# Designing a minibinder for a phosphohistidine phosphatase

How does a small protein hold on to a surface that mixes acidic side chains with exposed rings? Charged groups give up water reluctantly and need polar partners, while rings favor close nonpolar contact. That is the problem at this site on a phosphohistidine phosphatase from Nocardioidaceae. All structures and binding effects here come from calculation, and none has been measured.

The target sequence is: MSPTRDLVLLRHGKSDWSTGTTDRERPIGGRGRRQAAEAGAWLAAHGPRLDLALVSPAVRASTTWDLAAAHLAAPPPPVPHERVYTFDAGHLAALVADLADEHHAVVVVGHDPGLTDLASTLAGTDVEMPTSALAWLSWEGGWDDVHVHARFGSATLRAAGRPPGAPDLRA

The 72-residue starting binder is: QLKKGPLLKFEVTIDGQTLTVYVRQDGDKLQIWVQFPDQGPSGRVPVDRQLTDAEQKAIARAKAAEWLKEIQ

Structure prediction before any mutation:
Amino acid sequence: MSPTRDLVLLRHGKSDWSTGTTDRERPIGGRGRRQAAEAGAWLAAHGPRLDLALVSPAVRASTTWDLAAAHLAAPPPPVPHERVYTFDAGHLAALVADLADEHHAVVVVGHDPGLTDLASTLAGTDVEMPTSALAWLSWEGGWDDVHVHARFGSATLRAAGRPPGAPDLRA
Amino acid sequence: QLKKGPLLKFEVTIDGQTLTVYVRQDGDKLQIWVQFPDQGPSGRVPVDRQLTDAEQKAIARAKAAEWLKEIQ
């Protein structure tokens, strides 16, 4: 029996551009903080039981996860991962393909346009991912099957959007 | 009124380097991201009309070339 793989892609919250920091250090603003918390509340109520959180080292991503995770009953600790700090969906797919088989439900907290491109490619349809949006993709099999699903648009899109009001996508 | 368009993805080859470029018009801004071997530069360019896909890609290609020169 092939295990189910749940991949949640979470875009960091809206940046505060007024600080003049380096890109890695640019924080999220007040709207971004509120919407990150709302994404966490949505995941707590509706999402899969996450067992790994891969988080871009950028401050905006780590802050987004900290705020979202506060709503989860048993959040996985964040694992900062340099490969999440990328614009490129192919880099993200390669990272997902390398995930250990012991993990079944993984969140990746990262950046556009790579997150939107990966979500859309896996789902075989355009997925919109504004800041603090999530996309929940699932398939049966291994993490390395992400490449097959990206080629054919064959992953199941379980939900996508910015809470509250994330669309309920049906097959 | 200017609208948000779809994300466009294409490759460019500049000085023997193949780079993935993303571009999307969001209202009066054209958002551009260029993937270097590590993440890479991104920015916004003001626009005053709805651009075709070809126009967006042409601007993004020019910015990619400009940004590549700035790091050399």

Each candidate is made from the best design so far and compared with it. Edited residues always belong to the binder.

## The face toward the target's P113 and D117

What happens when L7->Y, Y22->L and S42->D are made together? Loop residue L7 rests on the target's P113. Y22, in strand 2, lies against P113 and D117 and hydrogen-bonds to the latter, while S42, in strand 4, touches the target's F87. Computed binding goes down sharply, and no reliable bound arrangement emerges. Losing the tyrosine's ring and hydroxyl may matter, but the three edits cannot be separated.

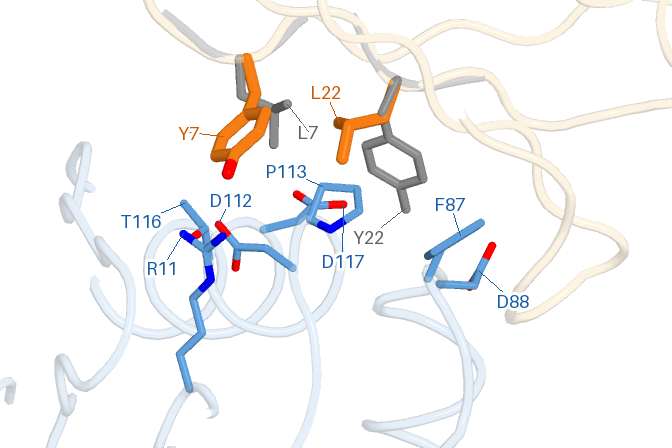
Y22->L and L7->Y overlaid on the earlier pose near the target's F87, P113 and D117, with old side chains gray, new ones orange and target residues blue. Only one of the repeated predictions is pictured each time, with dashes for its possible hydrogen bonds; some don't hold up in repeat predictions, and the text doesn't count them.

Can Y22->K alone replace the tyrosine's contacts with the target's P113 and D117? Computed binding falls steeply, leaving the binder's placement uncertain. Lysine could in principle pair with aspartate, but a flexible charged chain is probably a poor substitute for a broad ring against proline.

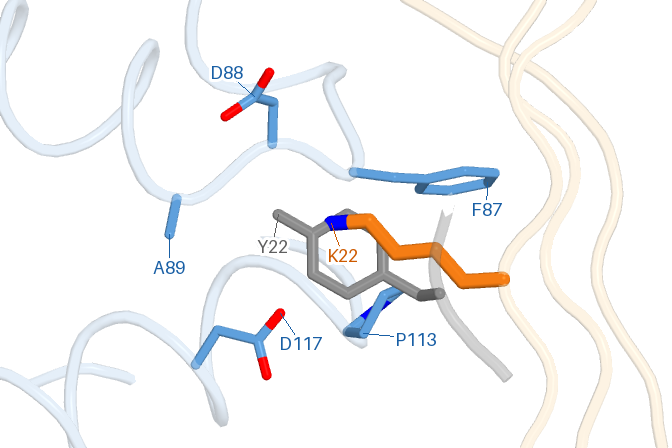
Y22->K near the target's F87, D88, P113 and D117.

How does the binder respond to K9->A with R44->K? K9, in strand 1, forms a salt bridge with the target's D117, and R44, in strand 4, only grazes its W17. There is a large drop in computed binding and no dependable pose. Removing the salt bridge is the likelier cause, though neither edit is tested alone.

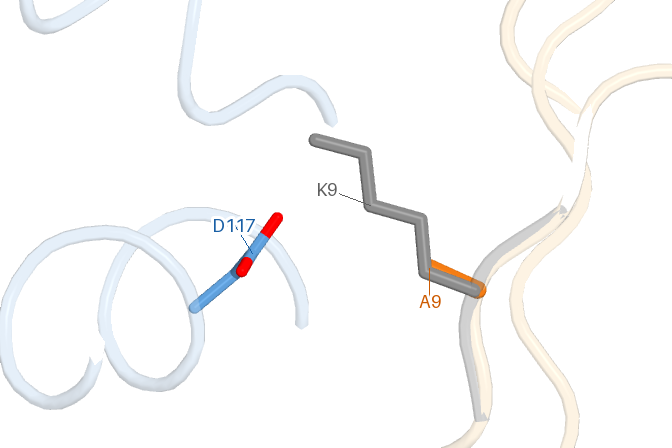
K9->A overlaid on the earlier pose beside the target's D117.

What does L7->A do, shortening the side chain that rests on the target's P113? Computed binding goes down, and the complex is no longer modelled with confidence. A lone methyl group probably covers too little of the proline.

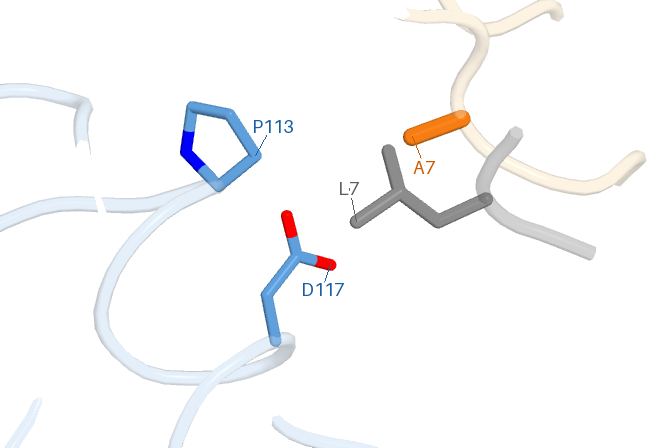
L7->A beside the target's P113 and D117.

And L7->V, at the same contact with P113? Computed binding holds about level, so leucine stays. Valine still touches the proline, suggesting that a medium-sized nonpolar group suffices. Elsewhere, the binder's K9 gains a salt bridge with the target's D88, and Y22 trades packing on D117 for packing on F87.

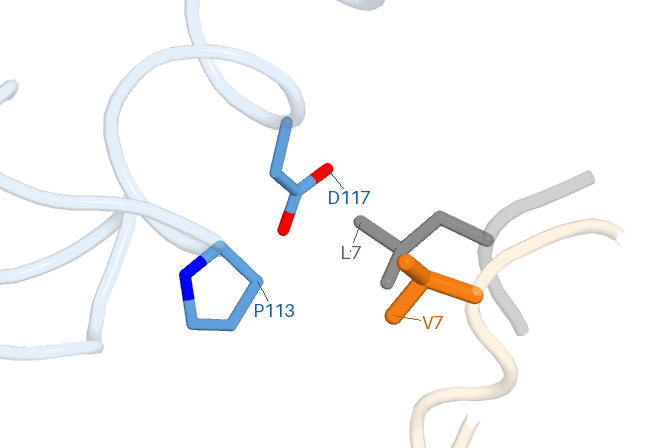
L7->V beside the target's P113 and D117.

## The central strands

What follows from Y22->I, V34->L and Q35->E together? Y22 covers the target's P113 and D117. In strand 3, V34 brushes the target's F87, while Q35 hydrogen-bonds to T86 and the backbone of F87 and D88, and leans on D88 and H91. Computed binding drops heavily, with no trustworthy pose. Isoleucine lacks tyrosine's ring and hydroxyl, which could explain this, but the other edits may contribute.

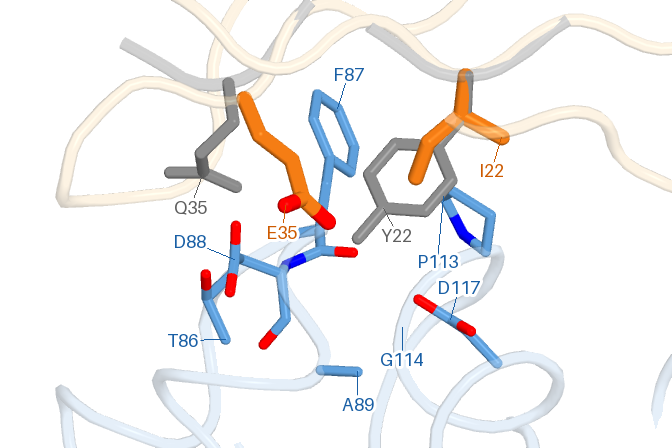
Y22->I and Q35->E overlaid on the earlier pose near the target's T86, F87, D88, P113 and D117.

How does Y22->L fare alongside R44->I? The tyrosine meets the target's P113 and D117, whereas the arginine hardly reaches W17. Down goes computed binding, by a wide margin, and the binder finds no clear position. Since R44 makes so little contact, suspicion falls mainly on the loss of Y22.

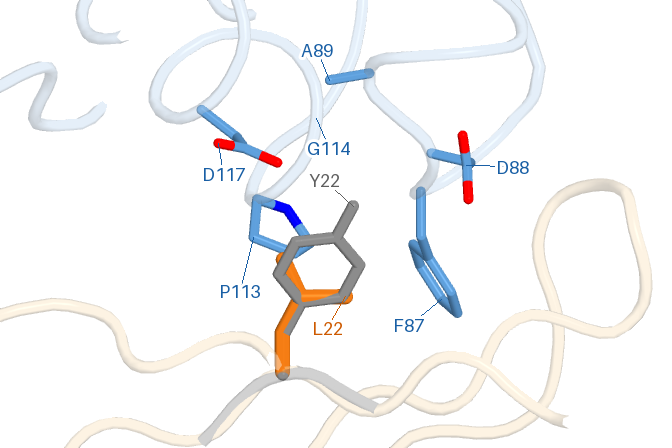
Y22->L overlaid on the earlier pose near the target's F87, P113 and D117.

What comes of three rings, V34->Y, Q35->H and Q39->F? V34 skims the target's F87, Q35 hydrogen-bonds along T86 to D88, and loop residue Q39 lies on Y85. Computed binding goes far down, without a credible pose. Crowding or broken hydrogen bonds are plausible, but no single edit can be blamed.

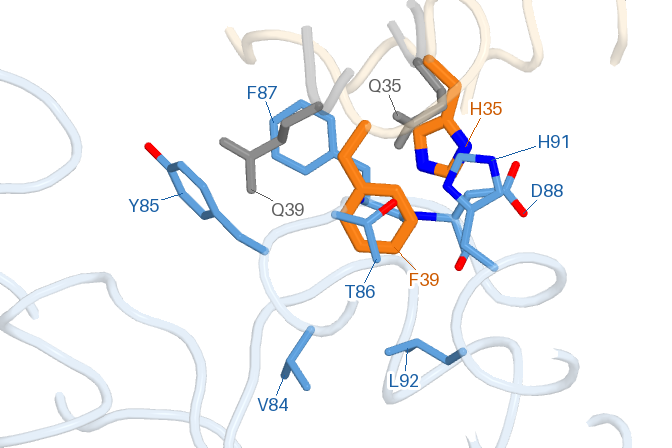
Q39->F and Q35->H overlaid on the earlier pose near the target's Y85, T86, F87, D88 and H91.

What about K9->T, Y22->F and Q35->L? K9 and Y22 both make polar bonds to the target's D117, and Q35 makes them to T86 and the adjoining backbone. The loss in computed binding is large, and the pose is unresolved. These edits remove a charge, a hydroxyl and an amide at once, so they cannot tell us whether phenylalanine alone would serve.

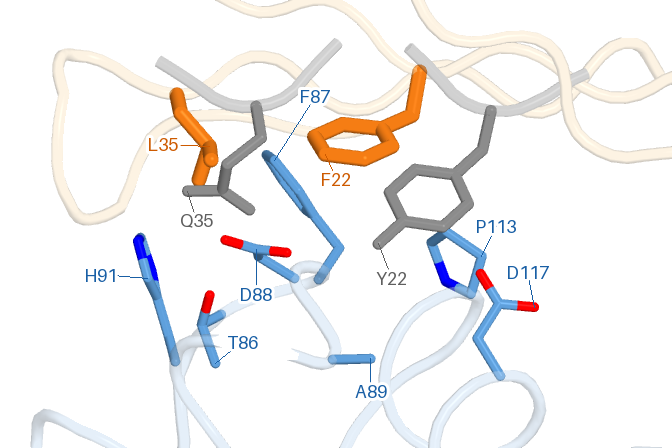
Y22->F and Q35->L near the target's T86, F87, D88, P113 and D117.

## The loops and the edge of strand 3

What does G40->L do to a loop where glycine makes only glancing contact with the target's F87? Computed binding goes up greatly, and this candidate becomes the best design so far. Leucine nestles against the target's Y85, T86, F87 and H111, and its backbone hydrogen-bonds to D23. It probably fills a ring-lined hollow that glycine left empty.

The binder also shifts. Its K9 switches from the target's D117 to D88, L7 reaches D117, Y22 packs on F87 in place of D117, and Q35 stops leaning on D88.

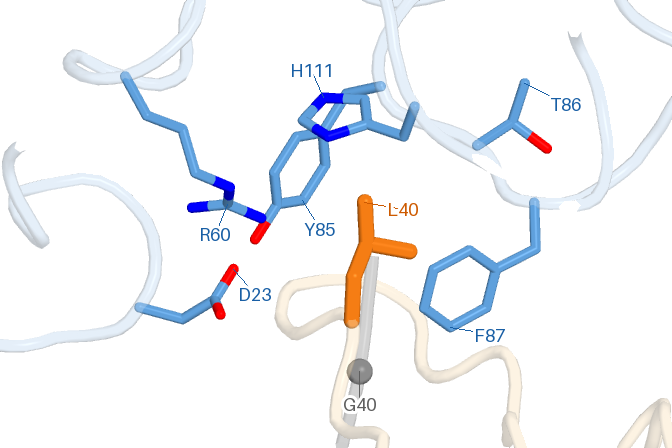
G40->L among the target's D23, Y85, T86, F87 and H111, with the old binder overlaid on the new pose.

How do K4->R and L7->K play out? Loop residue K4 forms a salt bridge with the target's E128, and L7 now touches both P113 and D117. Computed binding goes down. K7 keeps both contacts and adds a salt bridge to D117, but R4 scarcely reaches E128. The new ion pair may not repay the loss of the old one and of leucine's nonpolar surface.

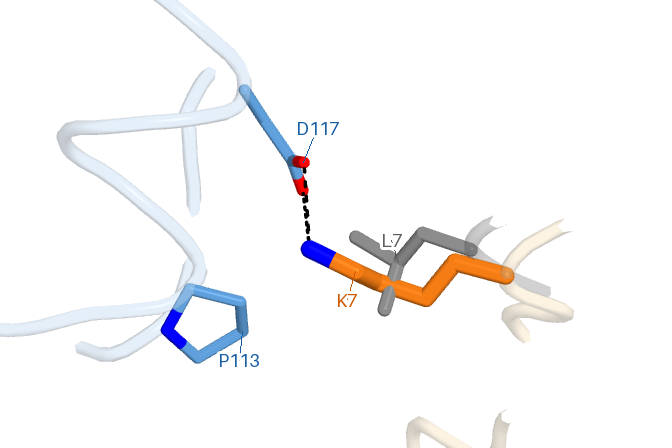
L7->K beside the target's P113 and D117.

What does Q35->E do by itself, where glutamine touches the target's T86 and hydrogen-bonds to it and to the backbone of F87? Computed binding is essentially unchanged, and the edit is not kept. Glutamate makes the same contacts, probably because both side chains offer a hydrogen-bond acceptor at the same reach.

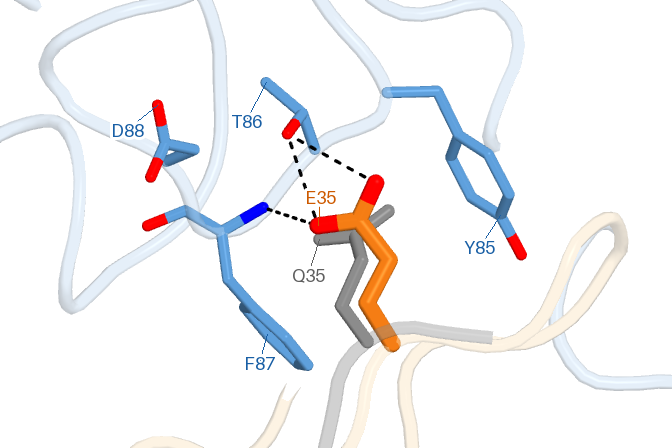
Q35->E near the target's T86, F87 and D88.

Does the picture change when K4->R, Q35->E and Q39->S come together? K4 pairs with the target's E128, Q35 bonds to T86 and F87, and Q39 now barely meets D23 and Y85. Computed binding goes up, and all three edits are carried forward. S39 settles against D23, E35 preserves glutamine's contacts, and R4 only brushes T116 and E128. A better fit for the small serine is plausible, but its effect is not isolated.

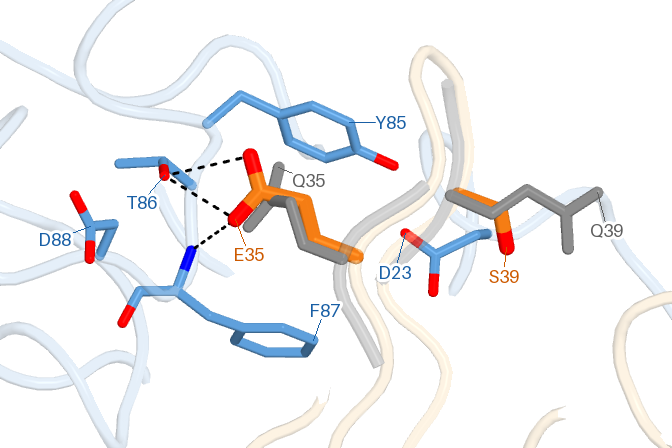
Q35->E and Q39->S near the target's D23, Y85, T86 and F87.

What happens with S39->E and L40->H? S39 sits against the target's D23, and L40 contacts D23, Y85, T86, F87 and H111. Computed binding takes a steep fall. E39 hydrogen-bonds to the backbone of D23 and R24 but brings its negative charge close to D23. H40 hydrogen-bonds with Y85 and packs only on Y85 and F87.

The binder's D38 also loses its salt bridge to the target's R24 and its backbone bond to Y85, gaining a backbone bond to R24, while L7 leaves D117. Repulsion and poorer packing probably outweigh the added hydrogen bonds.

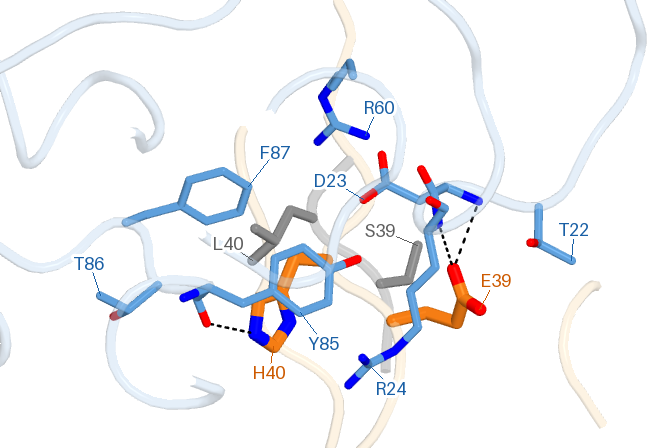
L40->H and S39->E near the target's D23, R24, Y85 and F87.

## Across the sheet and its adjoining loop

What is the effect of T13->E in strand 1 and V21->A in strand 2, where neither residue steadily touches the target? Computed binding rises, and both edits join the best design so far. The new side chains make no steady target contact either, so the interface contacts do not explain the gain.

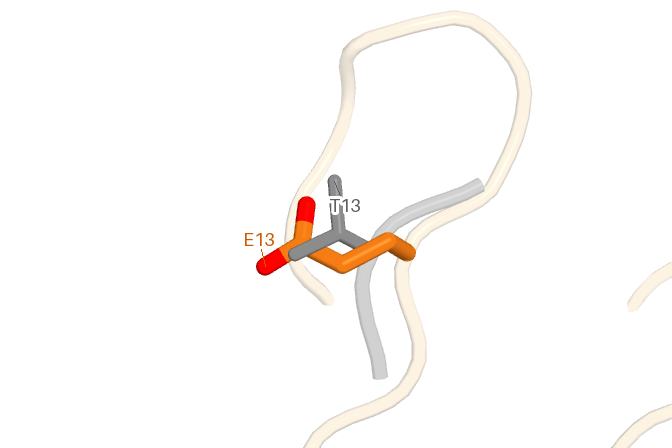
T13->E, with no target residue close enough to draw.

What does S39->G change, removing the side chain that rests on the target's D23? Computed binding goes down a long way, and no convincing pose remains. Besides losing that contact, glycine may loosen the loop that positions the binder's L40.

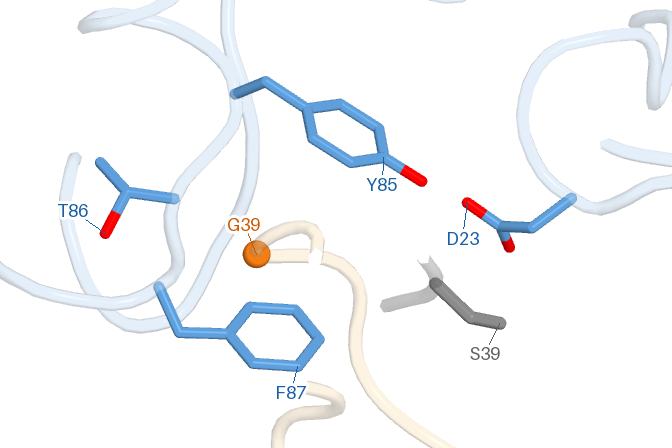
S39->G overlaid on the earlier pose near the target's D23, Y85, T86 and F87.

How do R4->K, W33->Y and E35->Q compare? R4 grazes the target's E128, W33 in strand 3 spans F87 and P113, and E35 bonds to T86 and the backbone of F87. Computed binding declines. K4 has no steady contact, Y33 keeps both of tryptophan's partners, and Q35 adds a hydrogen bond to the target's Y85 backbone. Since glutamine and glutamate were nearly interchangeable earlier, the smaller ring at 33 is a reasonable suspect, though unproven.

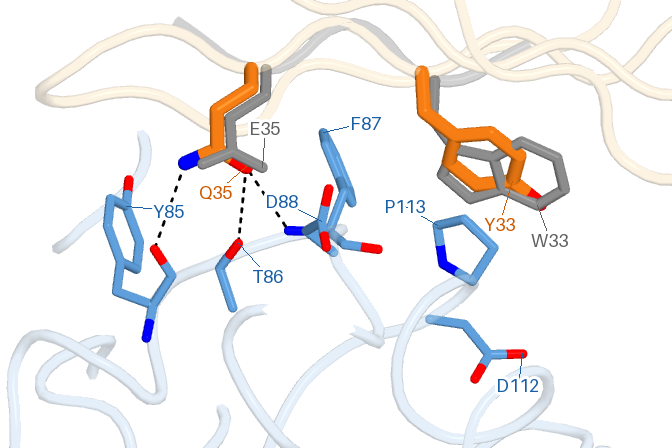
E35->Q and W33->Y near the target's Y85, T86, F87 and P113.

## What this target wants

The best design overall carries K4->R, T13->E, V21->A, Q35->E, Q39->S and G40->L. Its computed binding is far above that of the start, and its interface is predicted with confidence.

Its sequence is: QLKRGPLLKFEVEIDGQTLTAYVRQDGDKLQIWVEFPDSLPSGRVPVDRQLTDAEQKAIARAKAAEWLKEIQ

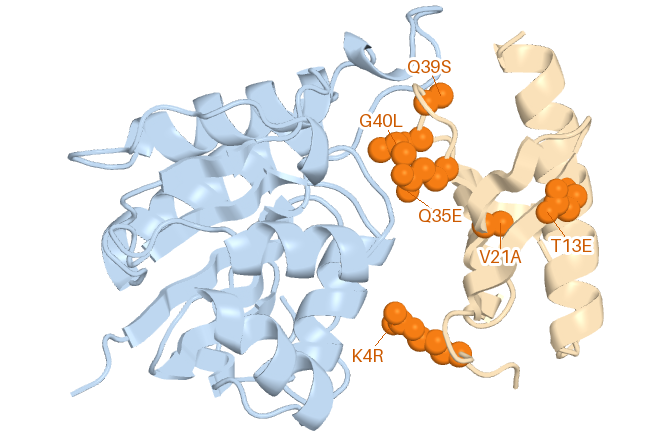
The final complex, with the target pale blue, the binder pale orange and side chains that differ from the start as orange spheres.

The predictions favor a nonpolar side chain at binder position 40, where leucine meets the target's Y85, T86, F87 and H111 and gives the clearest gain. They also favor keeping Y22 and W33 against the target's F87 and P113. Every candidate replacing Y22 loses computed binding, although only lysine is tested alone. Position 7 suits leucine or valine against P113.

Around this core, the modelled binder uses well-placed polar groups. Its K9 and Y22 bond to the target's D88, E35 bonds to T86 and the F87 backbone, and D38 pairs with R24. Glutamine also serves at 35, and serine at 39 fits against the target's D23.

The predictions argue against alanine at 7, lysine at 22, glycine at 39 or 40, and the combination of an acid at 39 with histidine at 40. They also caution against trading close nonpolar packing for an extra salt bridge or hydrogen bond.